# Shaping a minibinder against XisI

The target is the bacterial protein XisI.

Target sequence: MDRIVHYQNLIKHFFESYTSIWMAPPQPPYDIMLAFDDHHRQYMMRELGWTESRRIHRTILHVVLKNDKIWIEEDMTEDGIATYFLEQGVPRNDIVLGFQHPSMRPFTEFAVE

Starting minibinder: MDKDKVYQRLRYLIKLKVKDKKKLRKVLKKVVDEILKTDGENDVEFKDDNGEEYVVKVIPDDFEGYPLFKVVKKQ

Predicted structure:
């Protein structure tokens, strides 16, 4: 299997599995929306809704495939999607914490770029 | 300083050292609370699963919504 297609499948599998956890009762009355774009290699999970007075409109997960690596641009999950990628055999050098400033990436266990 | 972003940024750094989920949550709550309370002016210490001590340092110039943190071994 092509490595990029393999990574796309891993990303989509995690997003779909994690959505099932969010949708399980009890949960807040917010919508979870998935946006998968294989053509532009963008994958997003959004939380949408309203509290009594405030708009809920935020990114739970944003993953991008860039330069043959998995870039985590946002991750608000409890266990972190990077743990899942490692468990599935993705090399640490194929994962970038994109939400970290570039100057801090050398201090992670992942690639700088 | 956005509490949720501080929490998640530190989670990815501290998770490298604290593997037990219960300990990780306790450590994160303590560290995040202290950083927010002092607006990052004091270093915050924590211990990993083996009792090894680490220090969380806040880089002075907080970027909009993306604060910088460094986790170093104490001595």
């Amino acid at each position: 299997m092509d490595r990029i297609v393999h990574y796309q499948n891993l990303i989509k599998h995690f997003f779909e599995s994690y959505t099932s956890i969010w949708m399980a009762p009890p949960q807040p009355p917010y919508d979870i929306m998935l946006a998968f774009d294989d053509h532009h290699r963008q994958y997003m999970m959004r939380e949408l809704g309203w509290t009594e007075s405030r708009r809920i409109h935020r990114t739970i997960l944003h993953v991008v495939l860039k330069n043959d690596k998995i870039w985590i641009e946002e991750d608000m999950t409890e266990d972190g999607i990077a743990t899942y990628f490692l468990e599935q055999g993705v090399p640490r050098n194929d994962i970038v914490l994109g939400f970290q400033h570039p100057s801090m990436r050398p201090f992670t266990e992942f690639a700088v770029e | 300083m956005d509490k949720d972003k501080v929490y998640q940024r530190l989670r990815y750094l501290i998770k490298l050292k604290v593997k037990d989920k219960k300990k990780l949550r306790k450590v994160l709550k303590k560290v995040v609370d202290e950083i927010l309370k002092t607006d990052g002016e004091n270093d915050v210490e924590f211990k990993d699963d083996n009792g090894e001590e680490y220090v969380v340092k806040v880089i002075p110039d907080d970027f909009e919504g993306y604060p910088l943190f460094k986790v170093v071994k104490k001595q």

Every structure and binding outcome here is a computational estimate, and none has been measured.

## The binder's helices and their surroundings

The binder is first altered by K23E/D61E, in its second helix and a loop, and its predicted grip on the target stays about as it was. The binder cannot be placed reliably on XisI with or without the replacements, so there are no contacts to compare. The starting sequence remains the template, meaning the best design so far, on which the next is built.

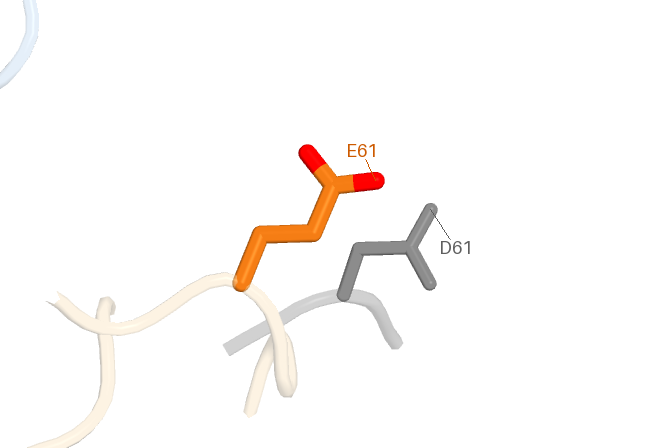
D61E, with no target residue near enough to draw; close-ups show the old side chain in gray, the new one in orange and target residues in blue. Throughout, dashed lines are the polar contacts of just the one model drawn; the description keeps to bonds found in a majority of the models.

With L16N in place in helix 1, the binder is predicted to outbind the template. A credible binding arrangement now emerges, with N16 resting against the target's E109. A small polar amide may suit that acidic neighbor, but with no dependable earlier structure the cause is uncertain. L16N is carried forward.

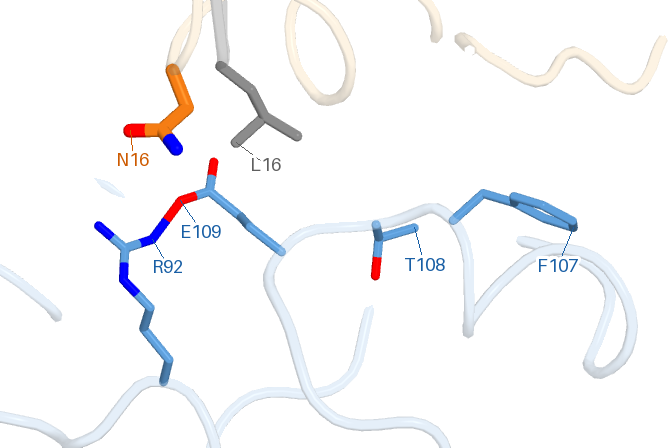
L16N, near target residues R92, F107, T108 and E109.

In simulations of the complex, the Y12F variant is predicted to bind far less favorably than the template. Y12, on helix 1, lies against the target's A82, L97, F99 and F110, and hydrogen bonds to its D75 and the backbone of I81 and A82. Phenylalanine keeps the ring and lacks only the hydroxyl, yet the binder no longer has a clear position. This suggests that the site needs polar bonding as well as a hydrophobic ring. Y12 stays.

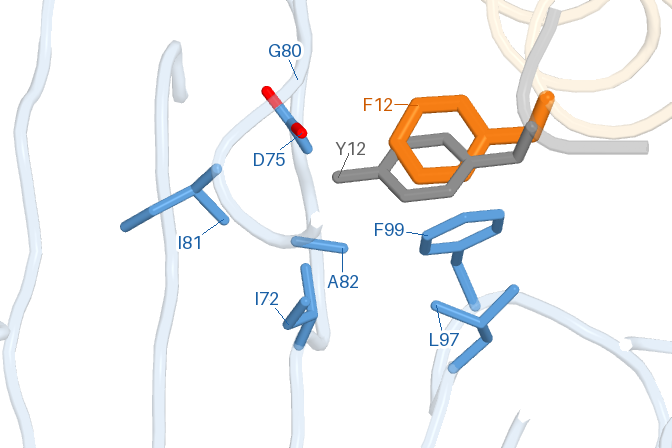
Y12F, among target residues including D75, I81, A82, L97 and F99.

The replacement D4E, near the start of helix 1, leaves the modelled grip essentially unchanged. Aspartate only grazes the target's M76, whereas the longer glutamate settles against it and forms a salt bridge with the target's R58. Water competes for exposed charges, which may be why the new pairing adds so little. The template keeps D4.

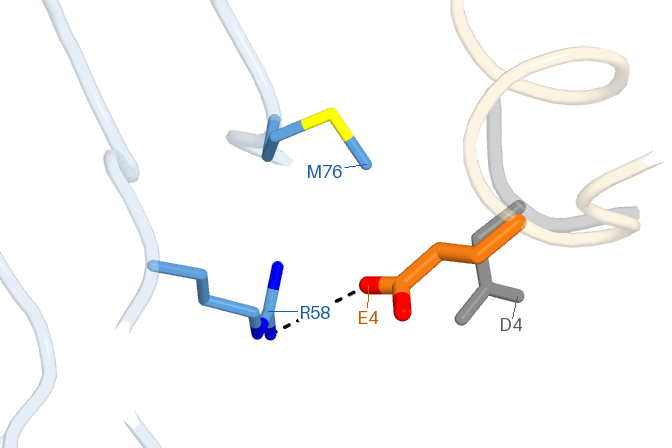
D4E, beside target residues R58 and M76.

## The loop at binder position 68, and helix 1

With L68N/K70S in place, the binder appears in the predictions to match the template. In the loop, L68 touches the target's H101, while N68 also reaches Q100 and hydrogen bonds to the H101 backbone. The backbone of the binder's F69 gains a bond to Q100 too. On strand 3, however, K70 lies along the target's M104 and F107, and the short serine merely brushes M104. Gain and loss may cancel, and neither replacement is kept.

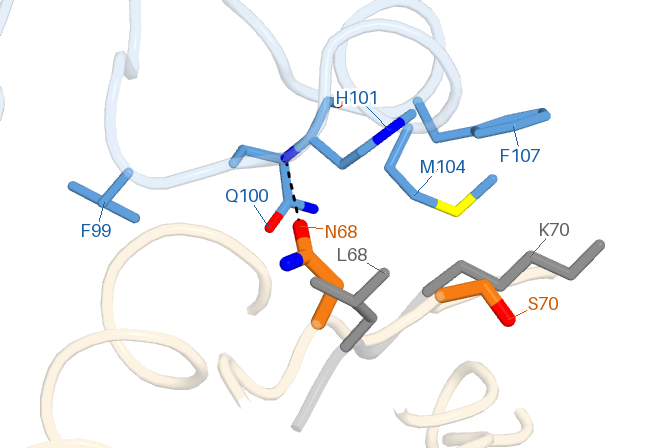
L68N/K70S, with target residues F99, Q100, H101, M104 and F107.

The N16K variant is computed to bind less favorably than the template. Asparagine sits against the target's E109, so a positive lysine might seem a natural partner, but the binder's placement becomes uncertain. Lysine's length or the target's nearby R92 could be responsible, though there are no reliable contacts to confirm either. N16 stays.

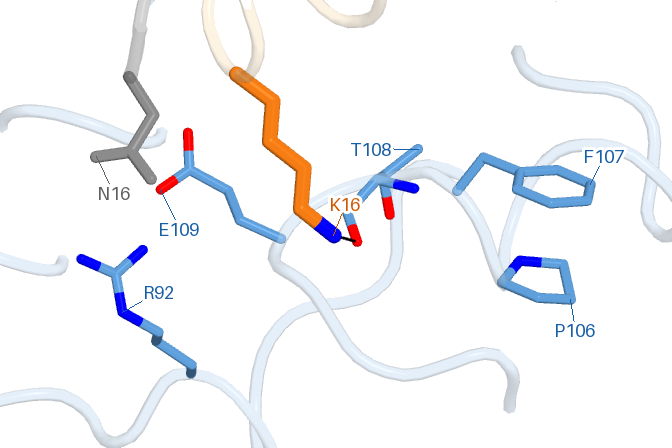
N16K, with target residues R92, P106, F107, T108 and E109.

The binder is next altered by L68Q, and its predicted grip tightens. Where leucine meets only the target's H101, glutamine lies against Q100, H101 and M104 and hydrogen bonds to the H101 backbone. Elsewhere, the binder's Y12 picks up the target's I72, and its K15 loses a hydrogen bond to the target's T83. Asparagine makes the same backbone bond, so glutamine's advantage may come from its longer reach or from K70 being left intact. L68Q joins the template.

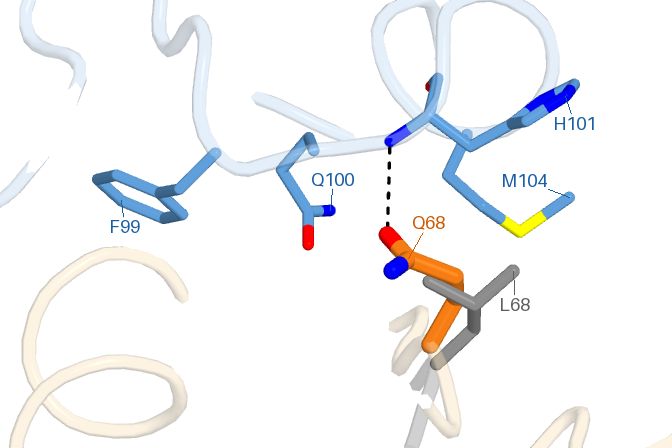
L68Q, beside target residues F99, Q100, H101 and M104.

## The middle of helix 1

Carrying R9Q, the binder is expected to outbind the template. Arginine forms a salt bridge with the target's E74 and leans on F99. Glutamine gives up the bridge but stays against F99, hydrogen bonds to that residue's backbone, and bonds to the target's Q100 through its own backbone. Along the helix, Y7 gains contact and a hydrogen bond with the target's E78, while R11 and Y12 shed some packing. Well-placed neutral bonds seem to be worth more here than the charge pair. R9Q is kept.

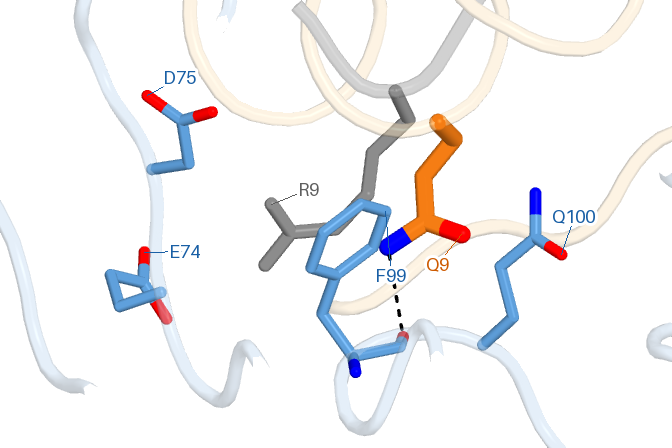
R9Q, with target residues E74, D75, F99 and Q100.

In simulations, the N16L variant is predicted to bind about as favorably as the template. Leucine keeps asparagine's contact with the target's E109 and adds T108. This undoes an earlier gain at no apparent cost, perhaps because Q9 and Q68 now help hold the binder in place. A replacement's value can depend on the sequence around it. The template retains N16.

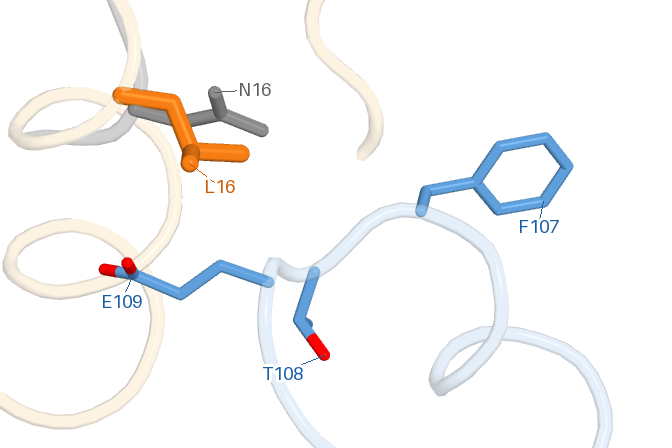
N16L, next to target residues F107, T108 and E109.

Altering the binder by N16D leaves its computed grip about where it was. In place of a neutral contact, aspartate brings a negative charge close to the target's negative E109. Meanwhile, the binder's Y12 and K70 gain contact with the target's G80 and F107, respectively. Those gains may offset the repulsion, or water may screen it. N16D is not adopted.

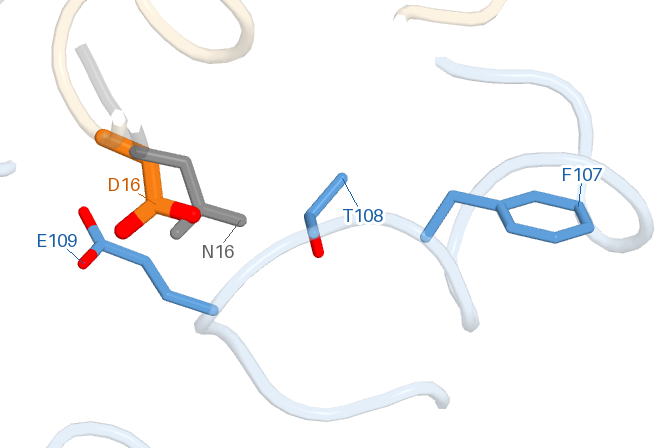
N16D, next to target residues F107, T108 and E109.

With Q9R/R25L in place, the binder is predicted to underperform the template. R9 recovers the salt bridge to the target's E74 but loses the hydrogen bonds to F99 and Q100, and the binder's Y7 lets go of the target's E78. On helix 2, R25 pairs with the target's acidic E78 and D79, whereas leucine finds no lasting partner. The earlier comparison at position 9 suggests that Q9R contributes, but the share due to R25L is not isolated. Both are dropped.

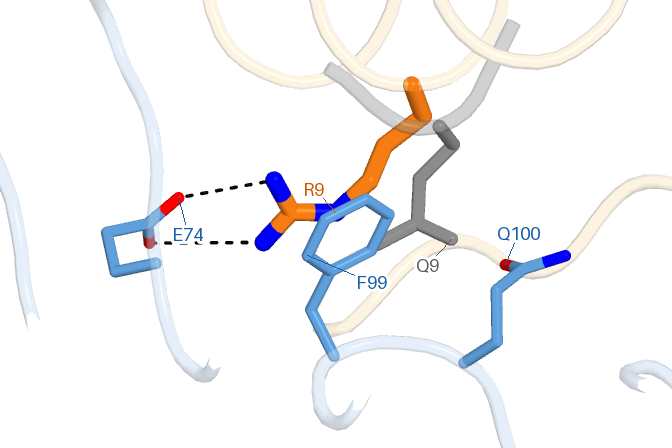
Q9R, with target residues E74, F99 and Q100.

From the modelled complex, the Y12L variant is expected to bind far less favorably than the template. Tyrosine nestles against the target's A82, L97, F99 and F110 and hydrogen bonds to the A82 backbone. With leucine, no trustworthy arrangement remains. As with phenylalanine, hydrophobic bulk alone appears insufficient, and Y12 stays.

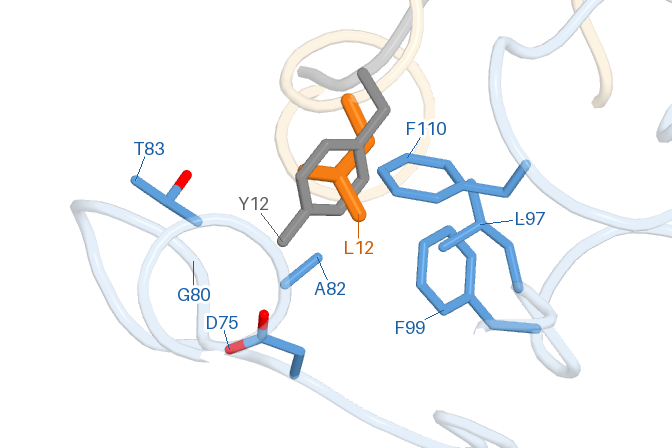
Y12L, among target residues including D75, A82, L97, F99 and F110.

The binder is altered by Q8D, and its predicted grip loosens sharply. Q8 hydrogen bonds to the backbone of the target's D75 and fits against M76 and F99, while the aspartate version cannot be positioned with confidence. Aspartate is shorter, lacks the amide's hydrogen bond donor and would bring negative charge toward the target's E74 and D75, any of which could explain the loss. Q8 is retained.

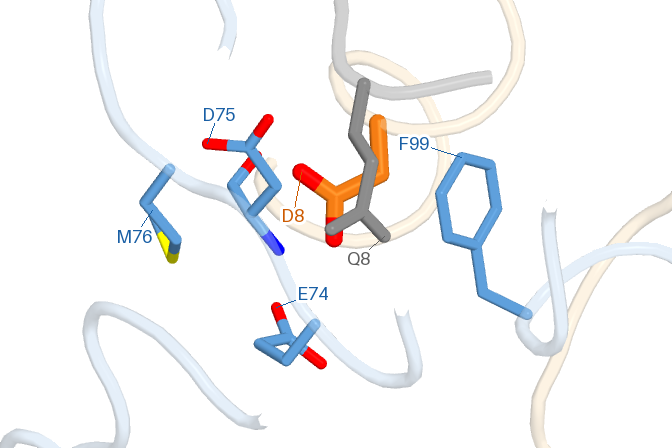
Q8D, with target residues E74, D75, M76 and F99.

## Strand 3, the adjoining loop and the charges on helix 1

With F69L on strand 3, the binder appears in the predictions to underperform the template. Both side chains only skim the target's M104, so direct contacts do not explain the result. Farther away, the binder's Q9 loses its bond to the target's F99 backbone, and its R11 loses a salt bridge to the target's D75. F69 may help support the fold that positions helix 1, and it stays.

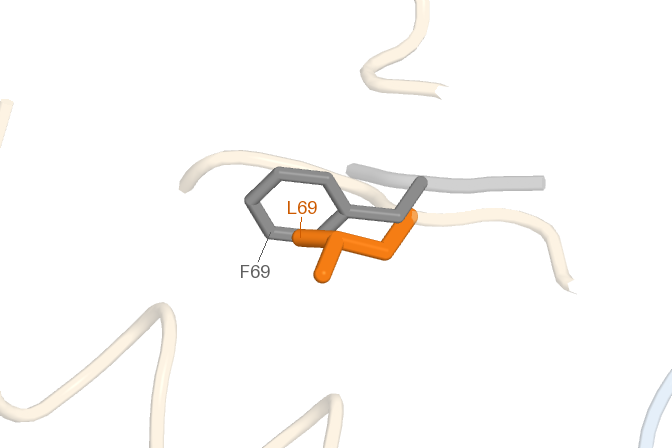
F69L, with no target residue near enough to draw.

In simulations of the complex, the R11K/K15R variant is predicted to bind more favorably than the template. Like arginine, K11 forms a salt bridge with the target's D75 and bonds to the T77 backbone. It also bonds to the D75 backbone, while losing touch with D79. K15 hardly reaches the target's T83, but R15 hydrogen bonds to it and forms a salt bridge with E109, despite lying near the target's positive R92. Both positions keep their charge, so reach and geometry probably matter, although neither replacement can be credited alone. The pair enters the template.

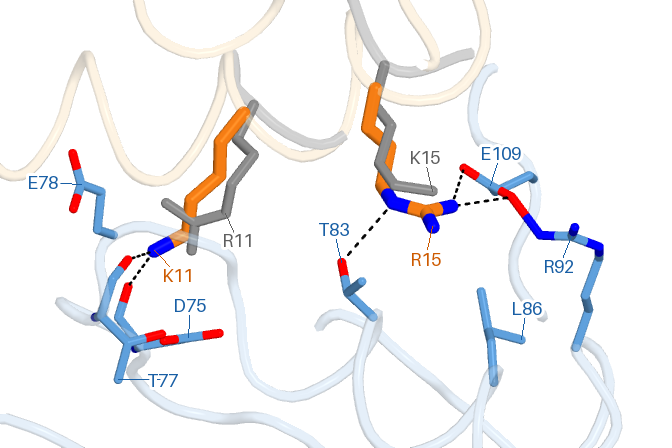
R11K/K15R, with target residues including D75, T77, T83, R92 and E109.

The loop replacement Y66E loosens the binder's modelled grip. Tyrosine hydrogen bonds to the target's E74 and rests against both E74 and F99, while glutamate makes no persistent contact, and the binder's K5 slips off the target's M76. Losing the ring and placing an acid near E74 are both plausible causes. The template keeps Y66.

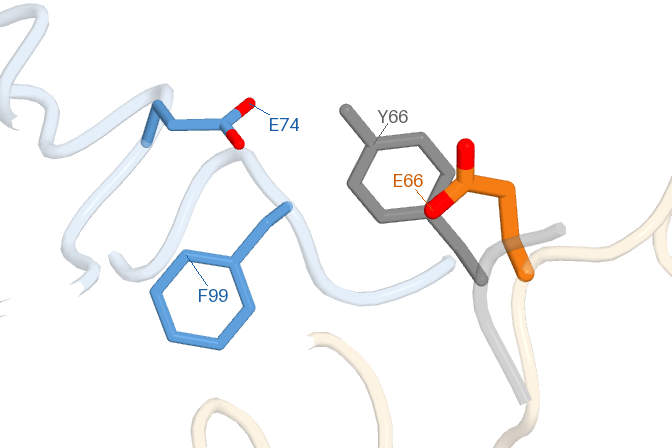
Y66E, beside target residues E74 and F99.

With R15Q in helix 1, the binder is expected to underperform the template. Glutamine preserves the hydrogen bond to the target's T83 and removes the like-charge encounter with R92, but it loses the packing and salt bridge with E109. The binder's K70 also parts from the target's F107. The pairing with E109 therefore seems to outweigh any repulsion from R92, and R15 stays.

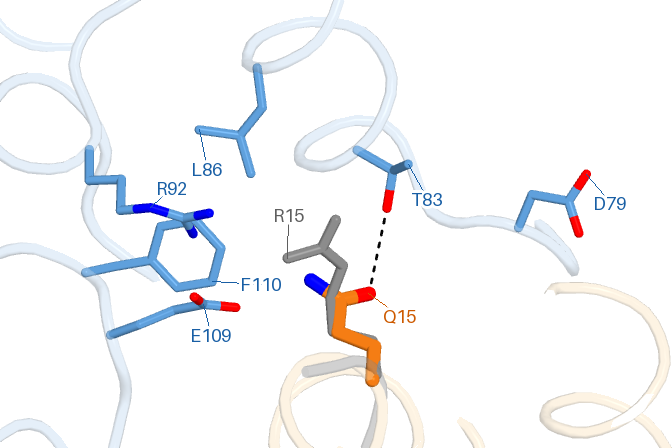
R15Q, with target residues including T83, R92 and E109.

## The interface as a whole

The best design carries R9Q/R11K/K15R/L16N/L68Q. It is predicted to bind far better than the starting sequence, with a confidently modelled interface.

Final sequence: MDKDKVYQQLKYLIRNKVKDKKKLRKVLKKVVDEILKTDGENDVEFKDDNGEEYVVKVIPDDFEGYPQFKVVKKQ

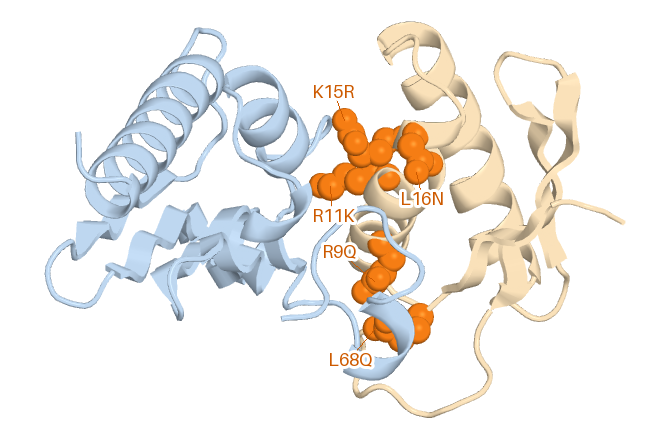
The final complex, with the target in pale blue, the binder in pale orange and side chains that differ from the start as orange spheres.

The predictions favor a binder that lays helix 1 along the target's acidic stretch from E74 to D79 and against F99. Binder positions 8 and 12 are the most sensitive of those tried. Position 12 calls for tyrosine, with a ring for the hydrophobic site and a hydroxyl for its polar groups, and position 8 favors glutamine, which reaches the target's backbone. Glutamine is also preferred at binder positions 9 and 68, where it bonds to the backbone of the target's F99 and H101.

Around this center, the models favor well-placed positive charges: the binder's K11 faces the target's D75, R15 faces E109, and R25 faces E78 and D79. They also prefer tyrosine over glutamate at binder position 66, and phenylalanine over leucine at 69. Position 16 accepts asparagine, leucine or aspartate once Q9 and Q68 are present, but lysine fares poorly in the one setting tried.

The predictions argue against a purely hydrophobic residue at binder position 12, acids at 8 or 66, and loss of the charge at 15. They also give no automatic reward for a salt bridge, since at position 9 they favor a neutral amide that bonds to the target's backbone.